# Designing an antibody Fv against arsenate reductase

The target is bacterial arsenate reductase: MKNQILHNPRCSKSRAALELLNQREVDVAVVDYQQNPPGKDELREILRLLDKKPLEVIRVNDGLFSELGLAEDNGYSDEQWLDVLAAHPGLLERPIVIYNGKAAIGRPIENVMAIL

The starting Fv, numbered sequentially along each chain: VH: DVQLQESGPSLVKPSQTLSLTCSVTGDSISRNSWSWIRKFPGNRLEYMGYVEDGGSTFYNPSLKSRISITRDTSKNQYYLDLNSVTTEDTATYYCANDILEYWGQGTLVTVSA VL: DIVLTQSPATLSVTPGNSVSLSCRASQSVDIFVHWYQQKSHESPRLLIKYASKLESGIPSRFRGRGRGTRFRLSINSVETEDFGMYFCQQNLSDPVTFGGGTKLEIK

Folding the sequences together gives this model.
């Protein structure tokens, strides 16, 4: 999996992670994941690198989650939650940095520092 | 172009609750995190806390359980409640976004009998 | 809490001269130090973010540098509009903390 940041330019945490990478001269592809969303196979690999289940990277407190009629305890399997993420990239927690076979969510930003 | 404006009382009696409103224009408060900061007499700044884009909060431990930050996304407003105030809570209160790029004008709140 | 120590507390300068303000963190904050100017009766104004990134609309005479525990704000050729308070702030570790400030005043 290519070195990259899954980036939202309107998110302050995402901008902070990108600035950290820039100032440390860490060259990664900047991916606007809402415009160029990862497919299911890419999401599986990202989750494997993060060591997380799909629900753990879903922004469950976002208005879109409730607007879609979703609930954390609705009985969905990991595969069903993965389908939700693939269909609705706005629910993906951000930023996600992938670097040399490791991944981190930049919340808190120290998670990104740990993989550099 | 993000703008923030504080509103609320300028005088609060000891033991009461200080309640302030921050009105935000130029951005939706549901898409970012929003902060409260205060400046005491003598130019000391204290970060009070924030509410995240998902609605979760962080409060400075120095304020313990006295502080509450809430929001109303339909009004594009967020709020500060500080309970059980004393004269030591007299300060200029500012709202700001989470990385403190945009600040309100500030409102002086005096706590006095 | 991460303590930020600013020095000097007061700095007197003749307009046209250059100055450098110091901010020291009690532990590493990497690049996550930001600098603010506050003039009398105004809100703080962000000058420098992430140690060295100049905020849009801020004159290029302001420069920041540092990483880890030691940070500096430089003002080349101080102008009369630059007098006021300067604060550093870290946001790597909660709670966010501010330095005690440096007052820049006319000599």
């Amino acid at each position: 999996m290519k070195n990259q940041i899954l980036h939202n330019p309107r998110c302050s945490k995402s901008r902070a992670a990108l600035e950290l990478l820039n100032q440390r001269e860490v060259d990664v592809a900047v991916v606007d994941y809402q415009q160029n969303p990862p497919g299911k196979d890419e999401l599986r690999e990202i989750l494997r690198l993060l060591d997380k289940k799909p629900l753990e990277v879903i922004r469950v407190n976002d208005g879109l989650f409730s607007e879609l009629g979703l609930a954390e305890d609705n009985g969905y399997s990991d595969e069903q939650w993965l389908d939700v993420l693939a269909a609705h990239p706005g629910l993906l927690e951000r930023p996600i940095v992938i670097y040399n076979g490791k991944a981190a969510i930049g919340r808190p930003i120290e998670n990104v520092m740990a993989i550099l | 172009d993000v703008q923030l404006q504080e509103s609320g009382p300028s005088l609060v009696k000891p033991s009461q609750t200080l309640s302030l409103t921050c009105s935000v224009t130029g951005d939706s408060i549901s898409r970012n995190s929003w902060s409260w900061i205060r400046k005491f007499p003598g130019n000391r700044l204290e970060y009070m806390g924030y509410v995240e884009d998902g609605g979760s909060t962080f409060y400075n431990p120095s304020l313990k359980s006295r502080i509450s930050i809430t929001r109303d996304t339909s009004k594009n407003q967020y709020y500060l409640d500080l309970n059980s105030v004393t004269t030591e809570d007299t300060a200029t209160y500012y709202c700001a976004n989470d990385i403190l790029e945009y600040w309100g004008q500030g409102t002086l709140v005096t706590v006095s009998a | 809490d991460i303590v930020l120590t600013q020095s000097p507390a007061t700095l007197s300068v003749t307009p046209g001269n250059s100055v450098s303000l110091s901010c020291r963190a009690s532990q590493s904050v990497d690049i996550f130090v930001h600098w603010y100017q506050q003039k009398s009766h105004e809100s703080p104004r962000l000058l420098i973010k992430y140690a060295s990134k100049l905020e849009s609309g801020i004159p290029s005479r302001f420069r920041g540098r540092g990483r880890g525990t030691r940070f500096r704000l430089s003002i080349n050729s101080v102008e009369t509009e630059d007098f006021g308070m300067y604060f550093c702030q870290q946001n790597l570790s909660d709670p966010v903390t501010f330095g005690g400030g440096t007052k820049l005043e006319i000599k």

All structures and binding effects described here are computed predictions, not measurements.

## The VL loops facing target Arg24 and Met113

How does VL p.Asp30Trp compare with the starting design?

Result: It probably performs far worse, so the start remains the working design. In CDR-L1, Asp30 forms a salt bridge with target Arg24 and rests against Met113. Tryptophan removes the charge and adds bulk, either of which could matter, but the mutant cannot be placed reliably on the target.

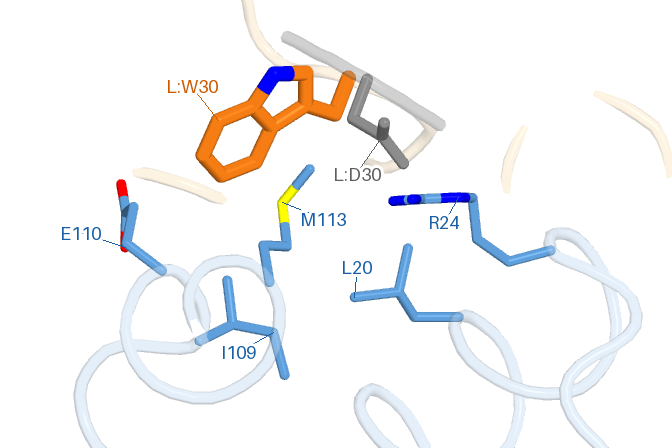
VL p.Asp30Trp near target Arg24 and Met113, with the old side chain gray, the new one orange and target residues blue. Each close-up shows one of several predicted models, with close polar atoms joined by dashes; only those that persist from model to model count as bonds in the text.

Does VL p.Asp30Glu/p.Leu92His make a weaker binder?

Result: Yes, it is predicted to be weaker. Glu30 keeps both aspartate contacts. In CDR-L3, Leu92 lies against target Ile109, Glu110 and Met113, whereas histidine engages only Glu110, adding a hydrogen bond. Lost nonpolar contact may be the cost, though the longer acid could also contribute.

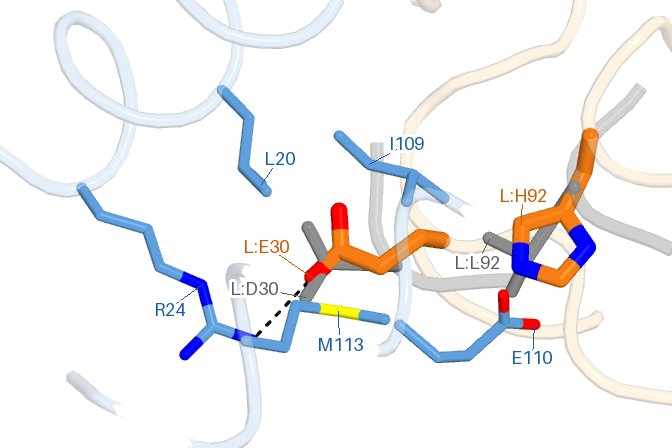
VL p.Asp30Glu/p.Leu92His with target Arg24, Ile109, Glu110 and Met113.

Would VH p.Asp27Tyr/VL p.Asp30Ser leave binding unaffected?

Result: No, predicted binding drops sharply. Two salt-bridging acids disappear: VH Asp27 in CDR-H1, paired with target Arg10, and VL Asp30, paired with target Arg24. The modelled complex is too uncertain to reveal new contacts, and neither replacement can be blamed alone.

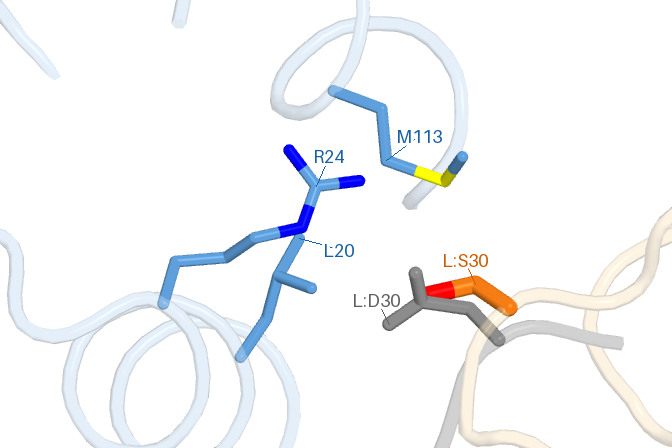
VL p.Asp30Ser beside target Leu20, Arg24 and Met113.

Does VL p.Phe32Leu reduce affinity?

Result: No, computed affinity stays about level, and Phe32 is retained. This CDR-L1 ring touches target Ala16, Leu20, Ile109 and Met113, while leucine reaches only Leu20. New contacts elsewhere, including a salt bridge from VH Glu52 to target Arg59, may compensate.

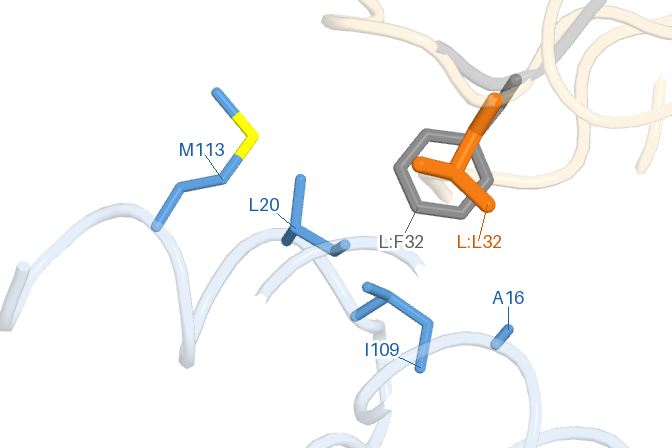
VL p.Phe32Leu among target Ala16, Leu20, Ile109 and Met113.

## CDR-H2 and the two CDR3 loops

Does VH p.Ser56Ile/p.Ile99Asp hurt binding?

Result: No, it is predicted to help, and this mutant becomes the working design. In CDR-H2, Ser56 only grazes target Asn61, while isoleucine settles against Arg59, Asn61 and Asp62. In CDR-H3, Ile99 skims target Ser12 and Arg15, while aspartate forms a salt bridge with Arg15. Elsewhere, VH Asn32, VH Glu52 and VL Asp94 gain polar contacts. Fuller packing and charge pairing are both plausible contributors.

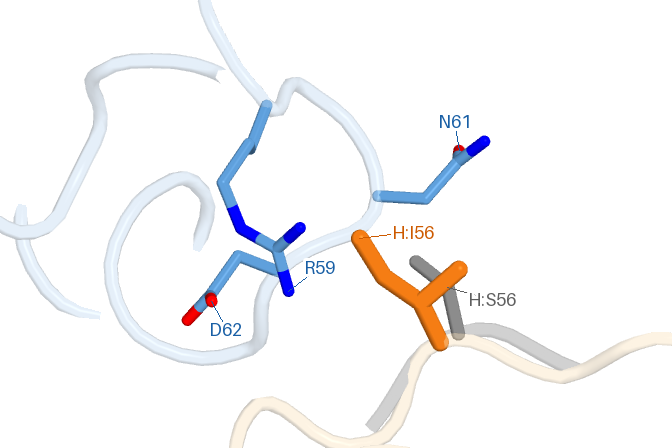
VH p.Ser56Ile with target Arg59, Asn61 and Asp62, the old binder overlaid on the new pose.

Is VL p.Leu92Phe a stronger binder than the working design?

Result: Yes, it is modelled as stronger and is carried forward. Leucine at this stage contacts target Ile109 and Glu110. Phenylalanine also reaches target Met113, although VL Phe32 loses that contact. The larger ring probably covers this partly nonpolar patch better.

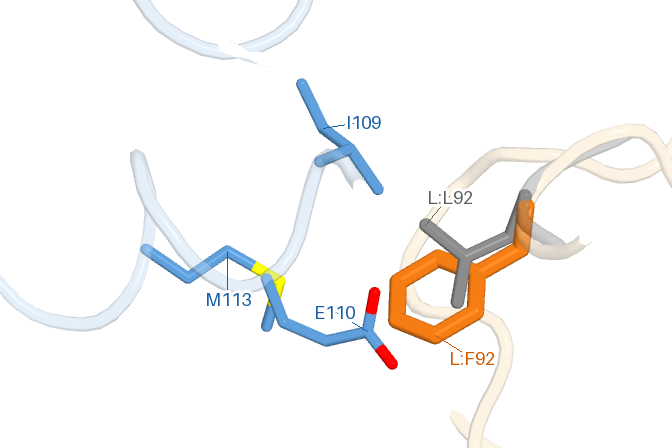
VL p.Leu92Phe against target Ile109, Glu110 and Met113.

## Around the target's arginines

How does VH p.Arg31Gln/p.Asp98Ile compare with the working design?

Result: It probably falls far short. In CDR-H1, Gln31 swaps a like-charge encounter with target Arg10 for hydrogen bonds, which looks favorable. In CDR-H3, however, Ile98 still touches target Ser12 but gives up aspartate's hydrogen bonds to it and the salt bridge to target Arg15. VH Asp53 also loses its bonds to target Arg59. These polar losses may outweigh any gain.

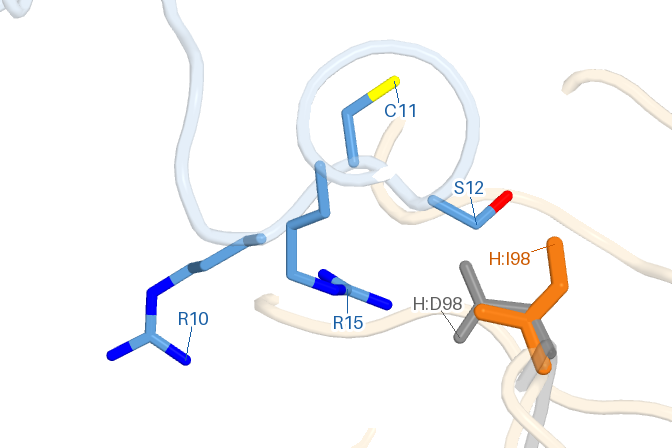
VH p.Asp98Ile near target Arg10, Cys11, Ser12 and Arg15.

Does VH p.Tyr50Arg/VL p.Asp30Asn make a weaker binder?

Result: Yes, a much weaker one is predicted. VH Tyr50 in CDR-H2 brushes target Lys13 and Arg107, and arginine finds no stable partner in these positive surroundings. VL Asn30 resembles aspartate in shape but lacks its salt bridge to target Arg24, and VH Glu52 loses its bridges to target Arg59 and Arg94. Both replacements make the binder more positive, which probably suits this basic surface poorly.

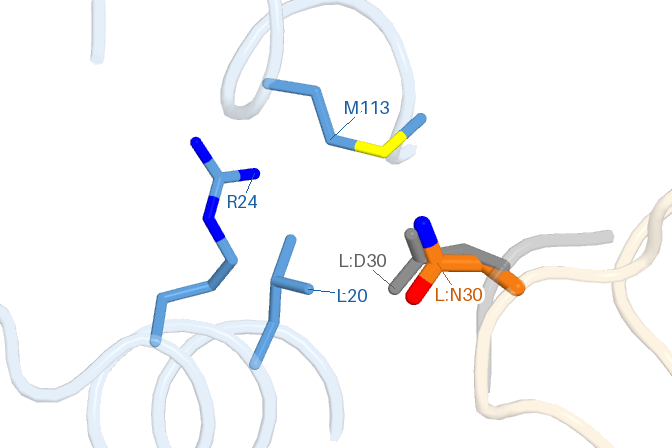
VL p.Asp30Asn beside target Leu20, Arg24 and Met113.

Would VH p.Asp53Trp leave binding unaffected?

Result: No, binding is expected to fall steeply. Asp53 in CDR-H2 forms salt bridges with target Arg59 and Arg94. Tryptophan keeps the backbone hydrogen bond to Arg59 and leans on Arg94, but loses both bridges. This single replacement suggests that bulk cannot substitute for charge here.

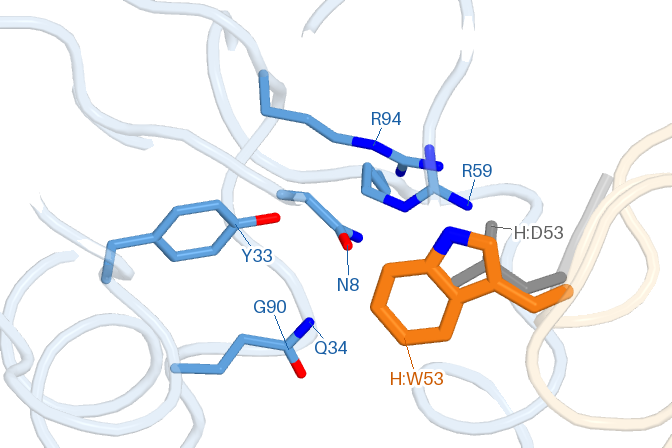
VH p.Asp53Trp amid target residues including Arg59 and Arg94.

## The VL loops along target Lys13 to Gln23

Does VL p.Tyr50Leu reduce affinity?

Result: Yes, it greatly reduces predicted affinity. Tyr50 in CDR-L2 lies across target Ala16 and Glu19, while leucine keeps only Glu19. Nearby VL Lys53 also fits less closely against target Glu19. The broad ring may support the local fit, though these modest changes do not fully explain so large a drop.

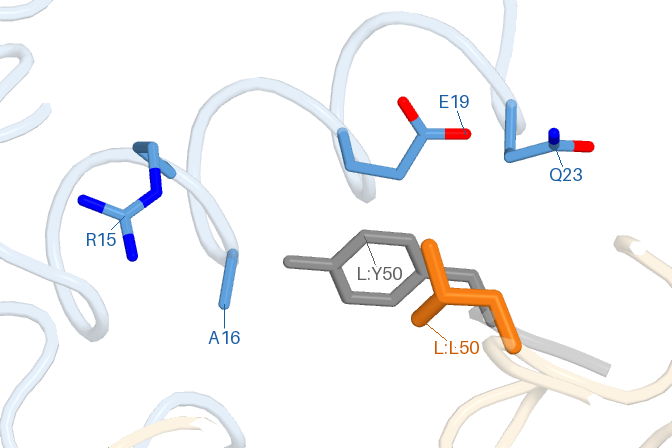
VL p.Tyr50Leu with target Arg15, Ala16, Glu19 and Gln23.

Does VL p.Asp94Glu hurt binding?

Result: No, it is essentially neutral in the model, and Asp94 stays. Either acid at this CDR-L3 position pairs with target Lys13, whose flexible side chain may accommodate the extra length.

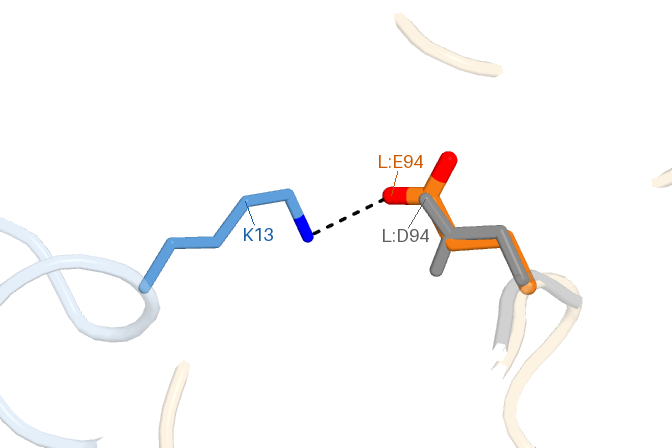
VL p.Asp94Glu beside target Lys13.

Is VL p.Ile31Phe a stronger binder than the working design?

Result: No, it is predicted to be about equivalent and is not adopted. Ile31 in CDR-L1 touches target Glu19 and Gln23. Phenylalanine adds target Leu20, but VL Phe32 loses that same contact, so the packing may simply be redistributed.

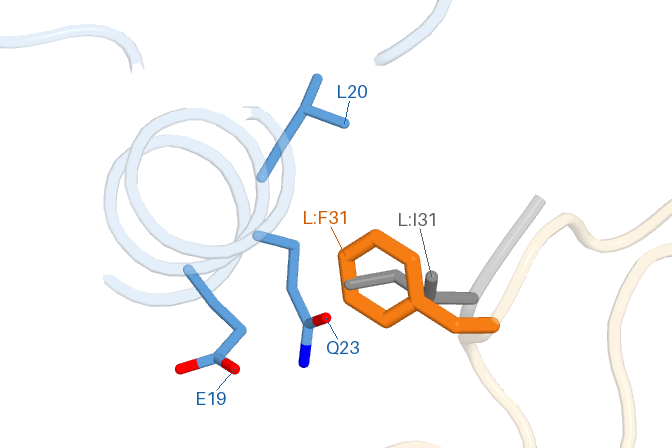
VL p.Ile31Phe against target Glu19, Leu20 and Gln23.

## CDR-H1 and target Arg10

How does VH p.Ser30Ala/p.Arg31Leu compare with the working design?

Result: It probably performs better, and both replacements are kept. Neither serine nor alanine at position 30 makes lasting target contact. Leu31 lies against target Arg10 as arginine does, but without the positive charge, and VH Asn32 now nestles against Arg10 too. Relief of repulsion is a likely reason, although a contribution from alanine cannot be excluded.

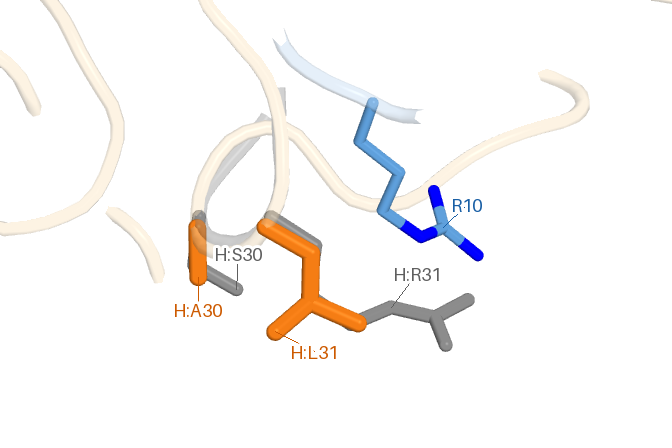
VH p.Ser30Ala/p.Arg31Leu near target Arg10.

Does VH p.Asn32Gly/p.Ser33Gly make a weaker binder?

Result: No, predicted binding is about the same, and the working design stands. Asn32 touches and hydrogen-bonds to target Arg10, while Ser33 has no consistent target partner. Both glycines merely graze Arg10, but a new backbone hydrogen bond to it from VH Leu31 may offset the loss.

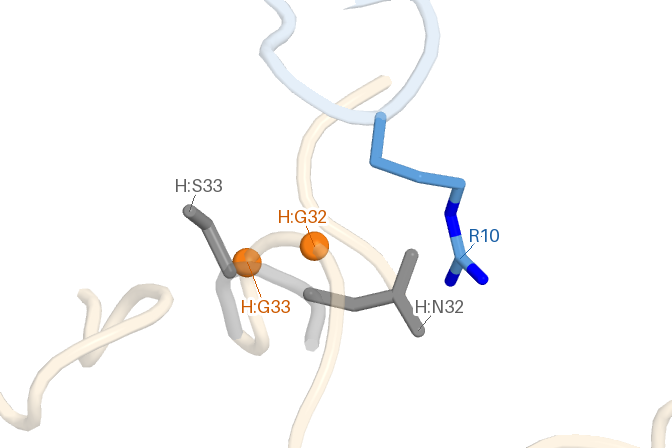
VH p.Asn32Gly/p.Ser33Gly near target Arg10.

Would VH p.Leu31Tyr leave binding unaffected?

Result: No, computed binding drops. Both side chains rest on target Arg10, but with tyrosine, VH Asn32 rearranges its hydrogen bonds and VH Asp98 loses those to target Ser12. The larger ring may disturb the neighboring polar network.

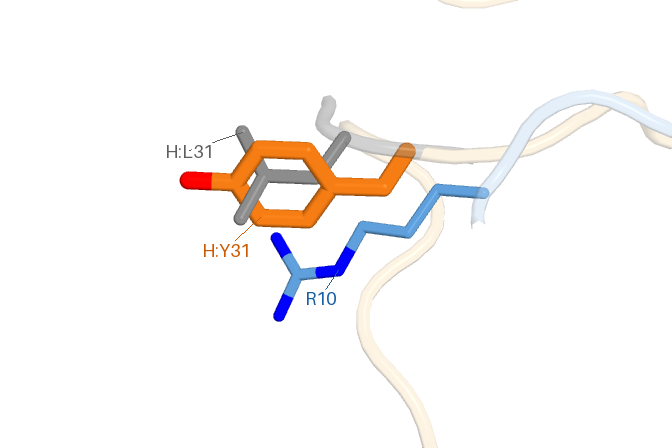
VH p.Leu31Tyr beside target Arg10.

## The CDR1 and CDR2 loops of both chains

Does VL p.Ile31Phe/p.Tyr50Ile reduce affinity?

Result: Yes, predicted affinity falls greatly. Position 31 still touches target Gln23 and position 50 still touches target Glu19, with mixed gains and losses elsewhere, so the contacts explain little. Since Phe31 alone is about neutral in an earlier design and Leu50 is very costly, losing the tyrosine is the likelier cause.

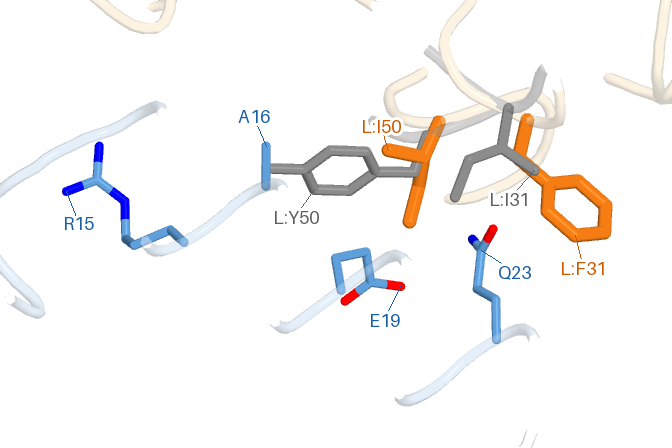
VL p.Ile31Phe/p.Tyr50Ile with target Arg15, Ala16, Glu19 and Gln23.

Does VL p.Phe32Ile/p.Lys53Tyr hurt binding?

Result: Yes, modelled binding suffers. Phe32 contacts target Ala16 and Ile109, whereas isoleucine scarcely reaches Ala16. In CDR-L2, Tyr53 touches and hydrogen-bonds to target Glu19 and Gln23, but forfeits lysine's salt bridge to Glu19. Either loss could be responsible.

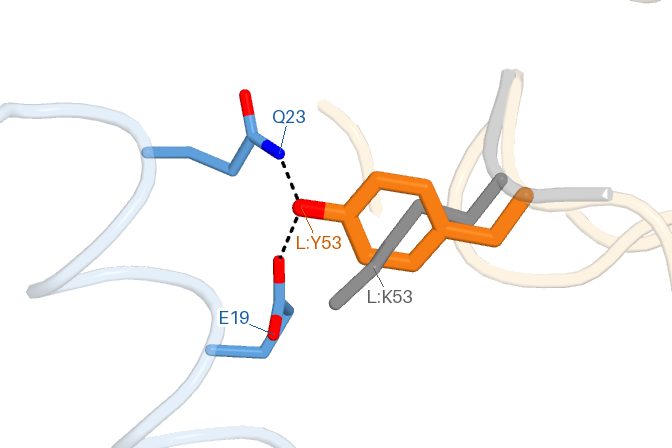
VL p.Lys53Tyr against target Glu19 and Gln23.

Is VH p.Leu31Ser/p.Ile56Ser a stronger binder than the working design?

Result: No, it is predicted to be far weaker. Ser31 still touches target Arg10, though it offers less surface than leucine. Ser56 exchanges isoleucine's fit against target Arg59, Asn61 and Asp62 for a hydrogen bond to the Asn61 backbone. A larger nonpolar side chain seems valuable at one or both positions.

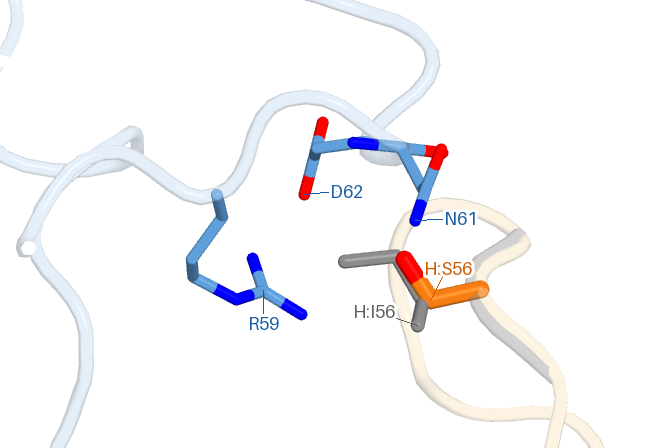
VH p.Ile56Ser with target Arg59, Asn61 and Asp62.

## The whole interface

The best design combines VH p.Ser30Ala/p.Arg31Leu/p.Ser56Ile/p.Ile99Asp with VL p.Leu92Phe and is predicted to bind far better than the start.

Its sequence is: VH: DVQLQESGPSLVKPSQTLSLTCSVTGDSIALNSWSWIRKFPGNRLEYMGYVEDGGITFYNPSLKSRISITRDTSKNQYYLDLNSVTTEDTATYYCANDDLEYWGQGTLVTVSA VL: DIVLTQSPATLSVTPGNSVSLSCRASQSVDIFVHWYQQKSHESPRLLIKYASKLESGIPSRFRGRGRGTRFRLSINSVETEDFGMYFCQQNFSDPVTFGGGTKLEIK

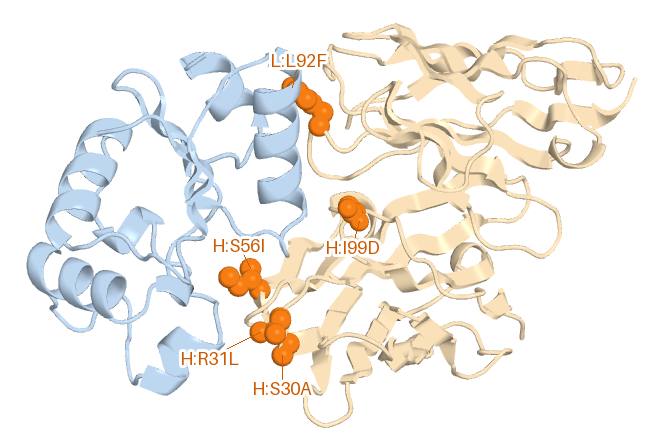
The final complex, with the target pale blue, the binder pale orange and side chains that differ from the start as orange spheres.

The predictions favor acidic side chains opposite this target's basic ones. The clearest cases are VH Asp53, facing target Arg59 and Arg94, and VL Asp30, facing target Arg24. Combined replacements also point to VH Asp27 at target Arg10, and to VH Asp98 and Asp99 around target Ser12 and Arg15. Either acid serves at VL 94.

Around these charges, the predictions favor phenylalanine at VL 92, tyrosine at VL 50, leucine at VH 31 and probably isoleucine at VH 56, which is never changed alone. Phenylalanine at VL 31 and leucine at VL 32 are tolerated without gain. The models argue against removing the salt-bridging acids, placing positive charge near the target's arginines, exchanging VL Tyr50 for an aliphatic side chain, or enlarging VH Leu31 to tyrosine.